A nanobody aimed at this site has to satisfy several kinds of chemistry at once. The target offers a strand of greasy side chains, a neighboring strand edge with exposed backbone, a pair of acidic residues on a short helix, and a patch where acidic, basic and aromatic side chains crowd together. A good binder needs nonpolar surface for the first, hydrogen-bonding groups for the second, positive charge for the third, and some workable answer to the fourth.

The target is the small subunit of assimilatory nitrite reductase (NAD(P)H) from Pseudomonadota, or possibly one domain of it. The binding effects described here are plausible, but they are only predictions: structures and outcomes alike were computed, not measured.

Target sequence: MSNLATDYPAETTPAHHEDWLPIGHLDDIPRQGARVVARPEGDDIAIFRTADDALFAIGNRCPHQGGPLDQGLVHGHRVTCPLHGWRIQLEQGEAVAPDQGCVPRFPIRRDDRGNLYVRLTPVDAVKDAPET

Starting nanobody: QVQLQESGGGLVQAGGSLRLSCVASGRDFASQSIVWFRQAPGKERKFVAAIHRGRTNYAESVKGRFTISRDNAKNTVHLQMNSLKPEDTAVYYCHSFHLRSSDKYWGKGTQVTVSS

Backbone model:
Amino acid sequence: MSNLATDYPAETTPAHHEDWLPIGHLDDIPRQGARVVARPEGDDIAIFRTADDALFAIGNRCPHQGGPLDQGLVHGHRVTCPLHGWRIQLEQGEAVAPDQGCVPRFPIRRDDRGNLYVRLTPVDAVKDAPET
Amino acid sequence: QVQLQESGGGLVQAGGSLRLSCVASGRDFASQSIVWFRQAPGKERKFVAAIHRGRTNYAESVKGRFTISRDNAKNTVHLQMNSLKPEDTAVYYCHSFHLRSSDKYWGKGTQVTVSS
């Protein structure tokens, strides 16, 4: 049984959630902090743990100029990029107004023992099949 | 710091078996997450199987045919591949990381070719 309170919403079919990568345990991530998981291709994934133990997985490259989001300040459900202070909203992976831009979001979940799993295919990359 | 070396690839007929090995050098191997990815020509790397401590997970396309296992005494992870199909043809990569330490390592890959 997954811990639904911290899972990022899965809006797609079950086939997009079948490849859960075991990455470690909740205790491996400090509260108000992040840890990084590499992808075989593309930017790393930053796994954030908020003060209220919510988990979010987003691309680790700030949309402004590529700052490493995992090194940013986590406050509430936002991270502030260390390069130019852009704030990224963790639930949606979107820059906070007036800034524009987004980072990919990745499904993440934990089980009832605190083990963590992530998918390496971003939610935005798993858009609905083409309207064909 | 971890260095990875894959081995065990080769040419095999459909229905056959291969056993890949990923040998790690370095400390704290038992706590690492070890993941196999594969990459067919012209395609992106795809997840195959992973092991973290005693927990395993598999891509749907290989469940029941592939088995990942870990020998901590030898710092080795094995991928036993049974009932191989031509679509399993790919370069197989071993990846090692530890979430707490930010260590991330990739092997150079080993070719698996399954003839029809």
């Amino acid at each position: 049984m997954s811990n639904l309170a911290t899972d990022y919403p899965a809006e797609t079919t079950p086939a997009h959630h079948e490849d859960w990568l075991p990455i470690g345990h909740l205790d491996d991530i400090p509260r108000q902090g992040a840890r990084v998981v590499a992808r075989p291709e593309g930017d790393d994934i930053a796994i954030f743990r908020t003060a209220d133990d919510a988990l979010f997985a987003i691309g680790n490259r700030c949309p402004h100029q590529g700052g490493p989001l995992d090194q940013g300040l986590v406050h509430g459900h936002r991270v502030t990029c260390p390069l130019h202070g852009w704030r990224i909203q963790l639930e949606q992976g979107e820059a906070v107004a007036p800034d524009q831009g987004c980072v990919p979001r990745f499904p993440i979940r934990r089980d009832d023992r605190g083990n963590l799993y992530v998918r390496l295919t971003p939610v935005d990359a798993v858009k609905d099949a083409p309207e064909t | 710091q971890v260095q990875l070396q894959e081995s065990g690839g080769g040419l095999v007929q459909a229905g056959g078996s291969l056993r890949l090995s990923c040998v790690a050098s370095g400390r704290d191997f038992a706590s690492q997450s070890i993941v196999w990815f594969r990459q067919a020509p012209g395609k992106e790397r795809k997840f195959v199987a992973a092991i973290h401590r005693g927990r395993t997970n598999y891509a749907e396309s290989v469940k029941g045919r592939f088995t990942i296992s870990r020998d901590n005494a030898k710092n080795t992870v094995h991928l036993q591949m049974n009932s191989l199909k031509p679509e399993d043809t790919a370069v197989y990569y071993c990846h090692s990381f530890h979430l707490r330490s930010s260590d991330k390592y990739w092997g150079k890959g080993t070719q698996v070719t399954v003839s029809s």

Residues are numbered sequentially along each chain, not by an antibody scheme. In the starting model, the binder's Val35 (CDR1) and Phe47 (framework) covered the target's Leu21, while Phe97 and Leu99 (CDR3) lay against its Ile23. The binder's Arg100 formed a salt bridge with the target's Asp28. In CDR2, His52 sat on the target's Pro22 and Gly24, Arg55 reached Asn115, and Asn57 hydrogen-bonded to the backbone of Trp20. This design was the first reference; each mutant below was built on the best design so far.

The first mutant, S33Y/R55Y, changed CDR1 and CDR2 together and was predicted to bind worse than the reference. Ser33 had only grazed the target's Pro22 and Ile23, while Arg55 hydrogen-bonded to Asn115. The mutant's interface could not be modelled reliably, so its new contacts are unknown. Two bulky aromatics may have been hard to fit, but the pair cannot be separated. The starting design remained the reference.

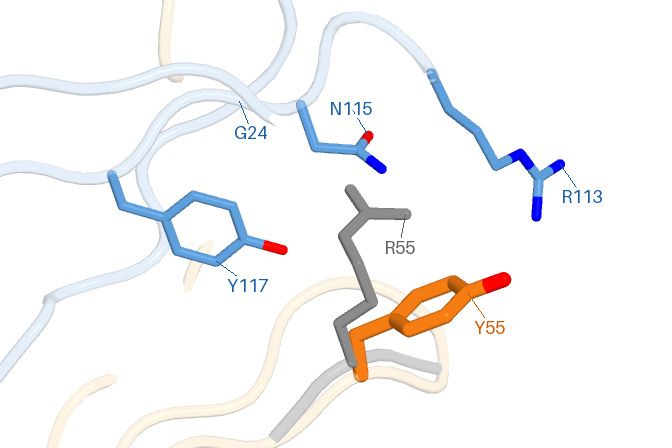
R55Y, one of the two substitutions, laid onto the earlier design's pose near the target's Gly24, Arg113, Asn115 and Tyr117, with the old side chain gray, the new one orange and the target's residues blue. Each close-up shows one of several predicted models, with close polar atoms joined by dashes; the text counts only contacts that most of the models share.

Next came Y58F/L99I, one substitution in CDR2 and one in CDR3. It was expected to be a weaker binder. Tyr58 had no steady contact with the target, whereas Leu99 packed against Ile23, Asp28, Ile29 and Arg35. Isoleucine is as greasy as leucine but branches differently, so it may have filled that pocket less well. With no dependable model of the mutant, and two changes at once, that is only a suggestion. The reference stood.

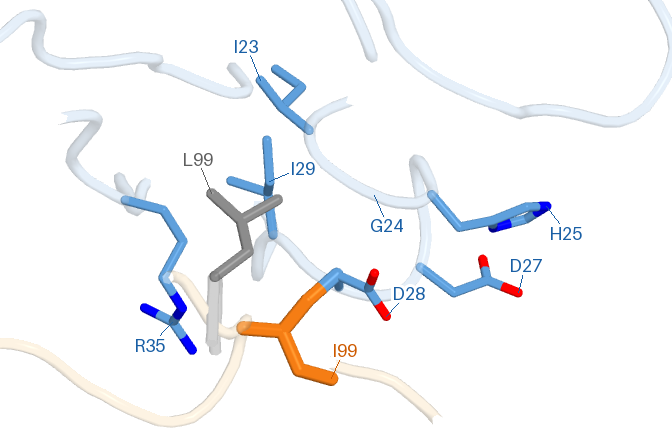
L99I beside the target's Ile23, Gly24, His25, Asp27, Asp28, Ile29 and Arg35.

The third mutant carried a single CDR2 substitution, N57G, and was predicted to strengthen binding by a large margin. Asn57 had hydrogen-bonded through its side chain to the backbone of the target's Trp20. Gly57 gave that up and only brushed Trp20 and Pro22. Elsewhere, Ala50 now packed on the target's Leu21, and the backbones of the binder's Tyr58 and the target's Asp19 hydrogen-bonded. Losing the side chain probably let the loop sit more comfortably against the target. N57G became the new reference, in which Arg55 formed a salt bridge with the target's Asp111 but also lay close to the like-charged Arg113.

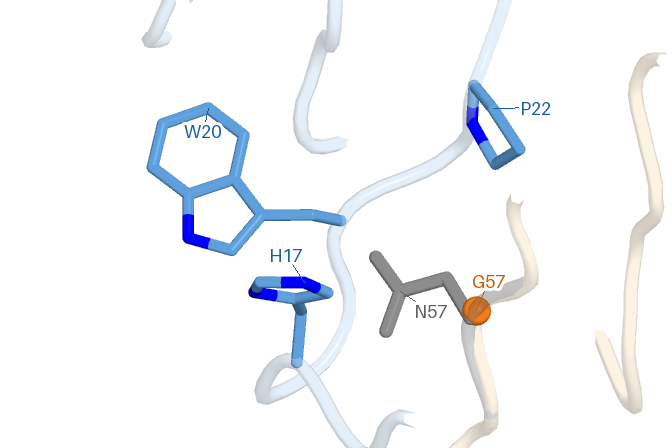
N57G near the target's His17, Trp20 and Pro22, with the old binder laid onto the new pose.

T56L/A59R altered the two ends of a short CDR2 stretch, and its predicted binding was essentially unchanged. Thr56 had lightly touched the target's Pro22; Leu56 lightly touched Trp20 and Pro22. Residue 59 stayed at the margin of Asp19 whether it was alanine or arginine, and the backbone hydrogen bond from Tyr58 to Asp19 disappeared. Neither new side chain gained a substantial contact, which probably explains the flat result. The N57G design was kept.

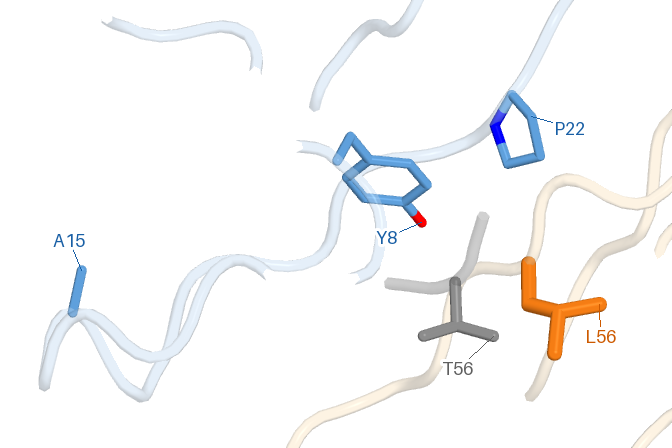
T56L with the target's Tyr8, Ala15 and Pro22.

S33K placed a long, positively charged side chain in CDR1, and it was predicted to weaken binding severely. Ser33 made only slight contact with the target's Pro22 and Ile23, and no trustworthy pose emerged for Lys33. The likely difficulty was a bulky charge pressed toward a largely nonpolar surface. The reference did not change.

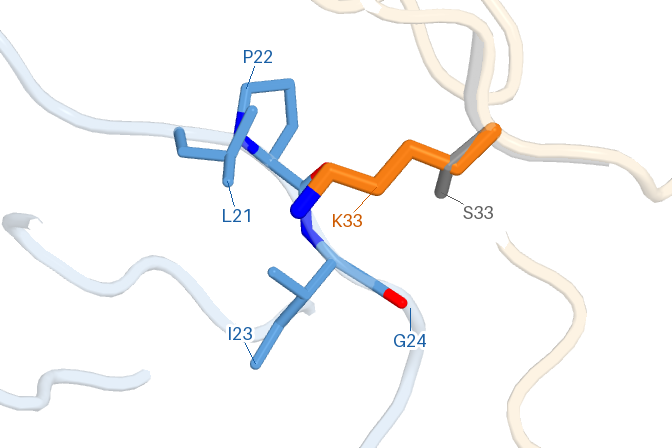
S33K laid onto the earlier design's pose, near the target's Leu21, Pro22, Ile23 and Gly24.

With G57D, an acidic side chain went into the CDR2 position that had become glycine. The complex was predicted to be strongly destabilized. Gly57 had merely skimmed the target's Trp20 and Pro22, and the model of Asp57 was too uncertain to read. A charged group probably had little to gain beside those two side chains, and less room than glycine. Gly57 was retained.

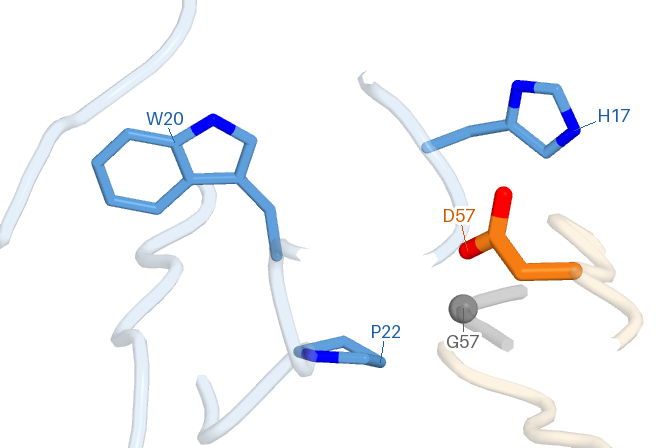
G57D facing the target's His17, Trp20 and Pro22.

S33F/H95G joined a CDR1 substitution to one in CDR3, and the mutant was predicted to bind far worse. Ser33 lay at the edge of the target's Pro22 and Ile23, and His95 at the edge of Ala38. Phenylalanine may have been too large for its spot, but the simultaneous loss of His95's side chain clouds the matter, and the new interface was not predicted with confidence. The reference carried on.

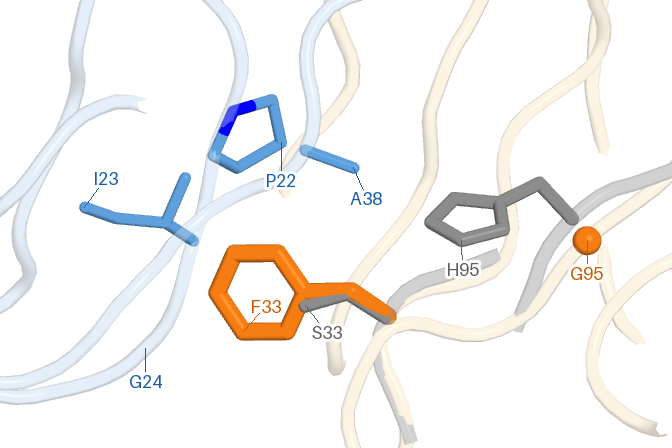
S33F/H95G laid onto the earlier design's pose, with the target's Pro22, Ile23, Gly24 and Ala38.

H52Y/F97L changed one CDR2 and one CDR3 residue, and was expected to be a much weaker binder. His52 had packed on the target's Pro22 and Gly24, and Phe97 on Ile23 and Val37. Leucine is smaller than phenylalanine and may have covered less of that greasy surface. The mutant's pose was unreliable, however, and the pair left the blame unassigned. Both original residues stayed.

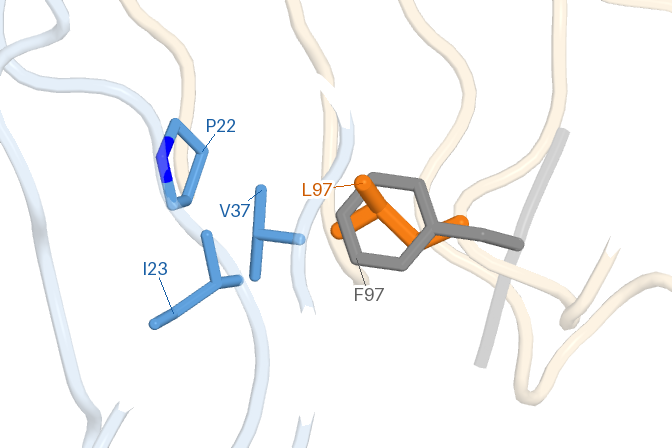
F97L laid onto the earlier design's pose, beside the target's Pro22, Ile23 and Val37.

G57L/R100K combined a greasy CDR2 side chain with a charge-preserving swap in CDR3. Binding was predicted to be far weaker. Arg100 had formed a salt bridge with the target's Asp28, and its side chain also hydrogen-bonded to the backbone of Asp27. Lysine keeps the charge but has fewer hydrogen-bonding groups, which may have mattered; so may the added bulk of Leu57. No clear model was available to decide between them, and neither change was adopted.

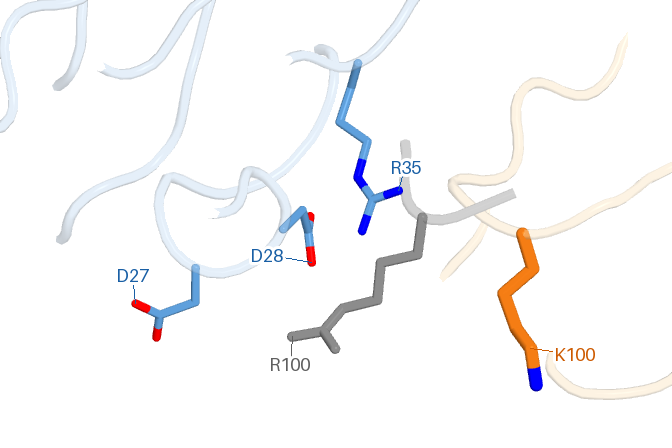
R100K laid onto the earlier design's pose, near the target's Asp27, Asp28 and Arg35.

G57R tested a large, positively charged residue in CDR2, by itself. It was predicted to destabilize the complex badly. As before, Gly57 had done little more than touch the target's Trp20 and Pro22, and the placement of Arg57 could not be trusted. Sheer size is a reasonable suspect. The glycine held its place in the reference.

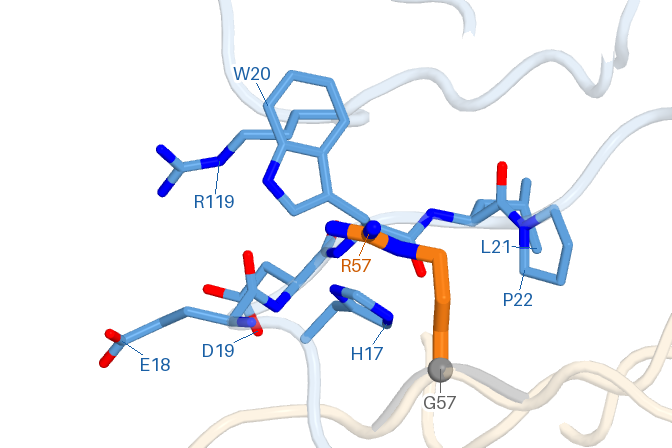
G57R laid onto the earlier design's pose, among the target's His17, Glu18, Asp19, Trp20, Leu21, Pro22 and Arg119.

S33E put a negative charge in CDR1, again as a lone substitution, and was predicted to bind far worse. Ser33's neighbors were still the target's Pro22 and Ile23, neither of which can pair with a charge through its side chain. Glutamate probably paid a price for being pushed toward them, though its actual position remained unclear. Ser33 was kept.

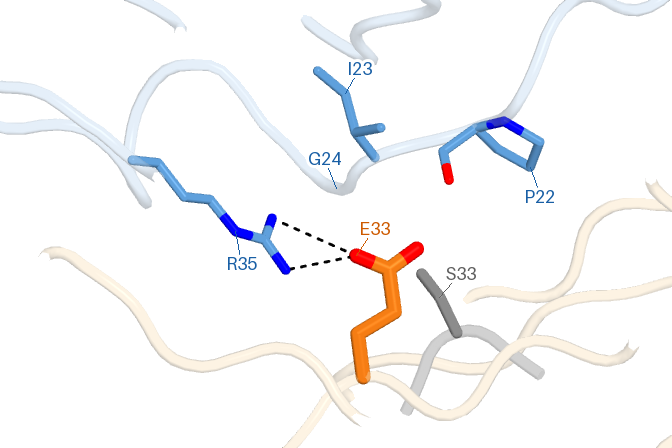
S33E with the target's Pro22, Ile23, Gly24 and Arg35.

R55Y/A59D made two changes around CDR2, and the mutant was expected to be a far weaker binder. Arg55 had held a salt bridge to the target's Asp111, hydrogen-bonded to Tyr117 and packed on Asn115 and Tyr117. Tyrosine cannot replace that salt bridge, and Asp59 would have brought negative charge toward the target's Asp19. Either could have hurt, and the uncertain model did not settle which. The reference was unchanged.

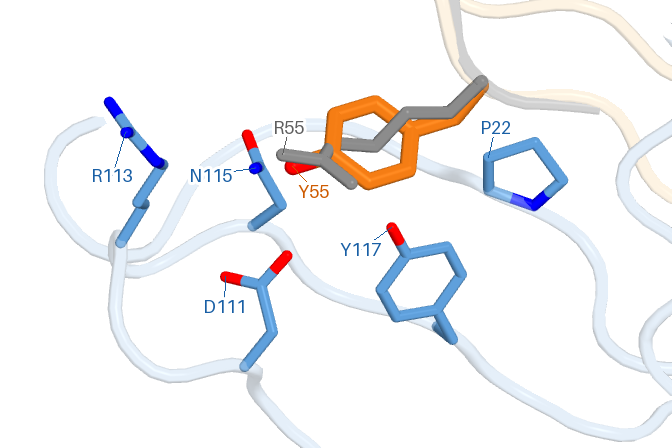
R55Y laid onto the earlier design's pose, near the target's Pro22, Asp111, Arg113, Asn115 and Tyr117.

H52Y/R55L changed two CDR2 residues, and predicted binding stayed about level with the reference. Tyr52 packed on the target's Pro22 and Gly24, just as His52 had. Leu55 lost the salt bridge to Asp111 but packed on Pro22, Asn115 and Tyr117, while Ser33's side chain gained a hydrogen bond to the backbone of Ile23. Perhaps the lost attraction was offset by removing a positive charge from beside the target's Arg113. The mutant was not carried forward.

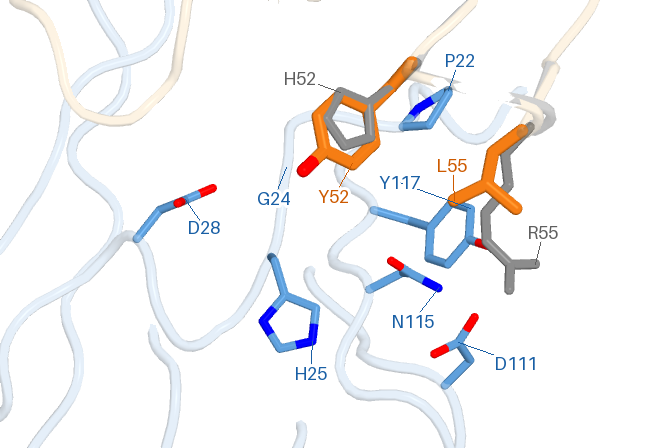
H52Y/R55L among the target's Pro22, Gly24, His25, Asp28, Asp111, Asn115 and Tyr117.

H52Y/R55P paired the same tyrosine with proline at position 55, and it was predicted to bind better than the reference. Tyr52 again covered the target's Pro22 and Gly24. Pro55 kept the packing on Asn115 and Tyr117 without the salt bridge to Asp111 or the like charge near Arg113, and Phe47 now packed on Asp19. Since Tyr52 was common to both mutants, proline looked better than leucine here, possibly because it is compact and rigid. This mutant, with Gly57 still in place, became the reference.

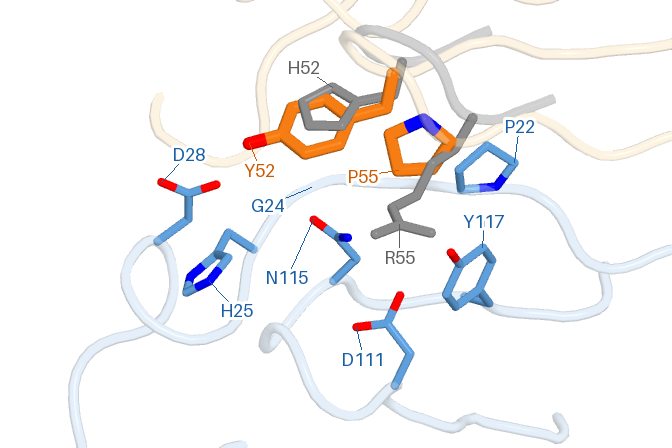
H52Y/R55P with the target's Pro22, Gly24, His25, Asp28, Asp111, Asn115 and Tyr117.

F97I/K104Q made two CDR3 substitutions and was predicted to stabilize the complex further. Phe97 had packed on the target's Ile23; Ile97 packed on Val37 instead. Lys104's side chain had hydrogen-bonded to the backbone of Val36, and Gln104's did so to the backbone of both Val36 and Ala38. Ser33's side chain also gained a hydrogen bond to Pro22's backbone, while Arg100 lost its bond to Asp27's. Uncharged, polar glutamine probably suited that exposed backbone, but the two substitutions were never separated. The mutant became the new reference.

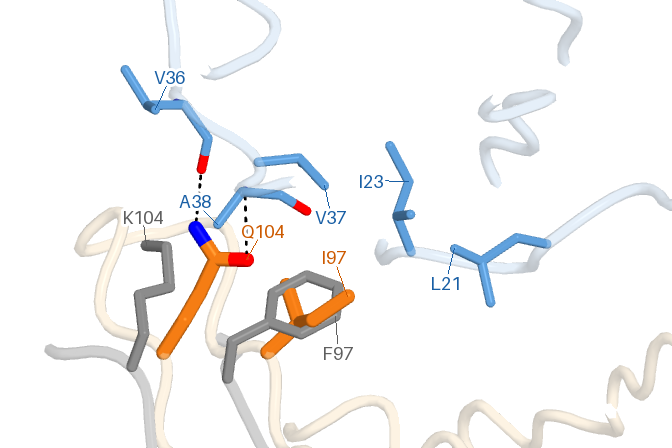
F97I/K104Q near the target's Leu21, Ile23, Val36, Val37 and Ala38.

That last mutant was the best design overall, and it was predicted to bind far better than the starting nanobody. It carried H52Y, R55P, N57G, F97I and K104Q.

Final nanobody: QVQLQESGGGLVQAGGSLRLSCVASGRDFASQSIVWFRQAPGKERKFVAAIYRGPTGYAESVKGRFTISRDNAKNTVHLQMNSLKPEDTAVYYCHSIHLRSSDQYWGKGTQVTVSS

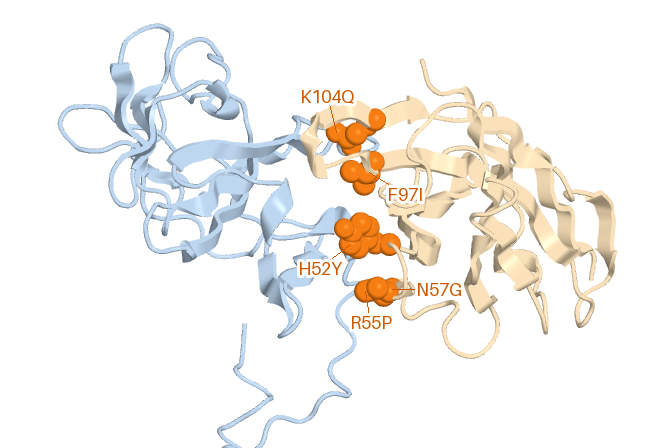
The whole final complex, with the target pale blue, the binder pale orange, and the side chains that differ from the start shown as orange spheres.

What did this target want from a binder, as far as the predictions go? At position 57 they favored glycine: asparagine was worse, aspartate and arginine much worse, and leucine failed in a pair. Position 33 favored small, polar serine. Lysine and glutamate each failed there alone, and tyrosine and phenylalanine failed alongside other changes.

At position 55, compact proline did best, with Tyr52 beside it. Leucine only matched arginine, and tyrosine did poorly in both of its pairings. Tyr52 itself was acceptable next to Leu55 or Pro55, but was never tested alone. In CDR3, Ile97 and Gln104 worked as a pair, with glutamine's side chain meeting the backbone of the target's Val36 and Ala38.

The rest of the interface called for nonpolar side chains at Val35, Phe47 and Leu99 against the target's greasy strand, and a positive charge at Arg100 facing Asp28. The trials that altered Leu99 and Arg100 also changed something else, so their importance is likely rather than shown. The predictions advised against bulk at position 57 and charge at position 33. Like charges also deserve caution: the binder's Glu44 still sat close to the target's Glu41, a spot no mutant explored.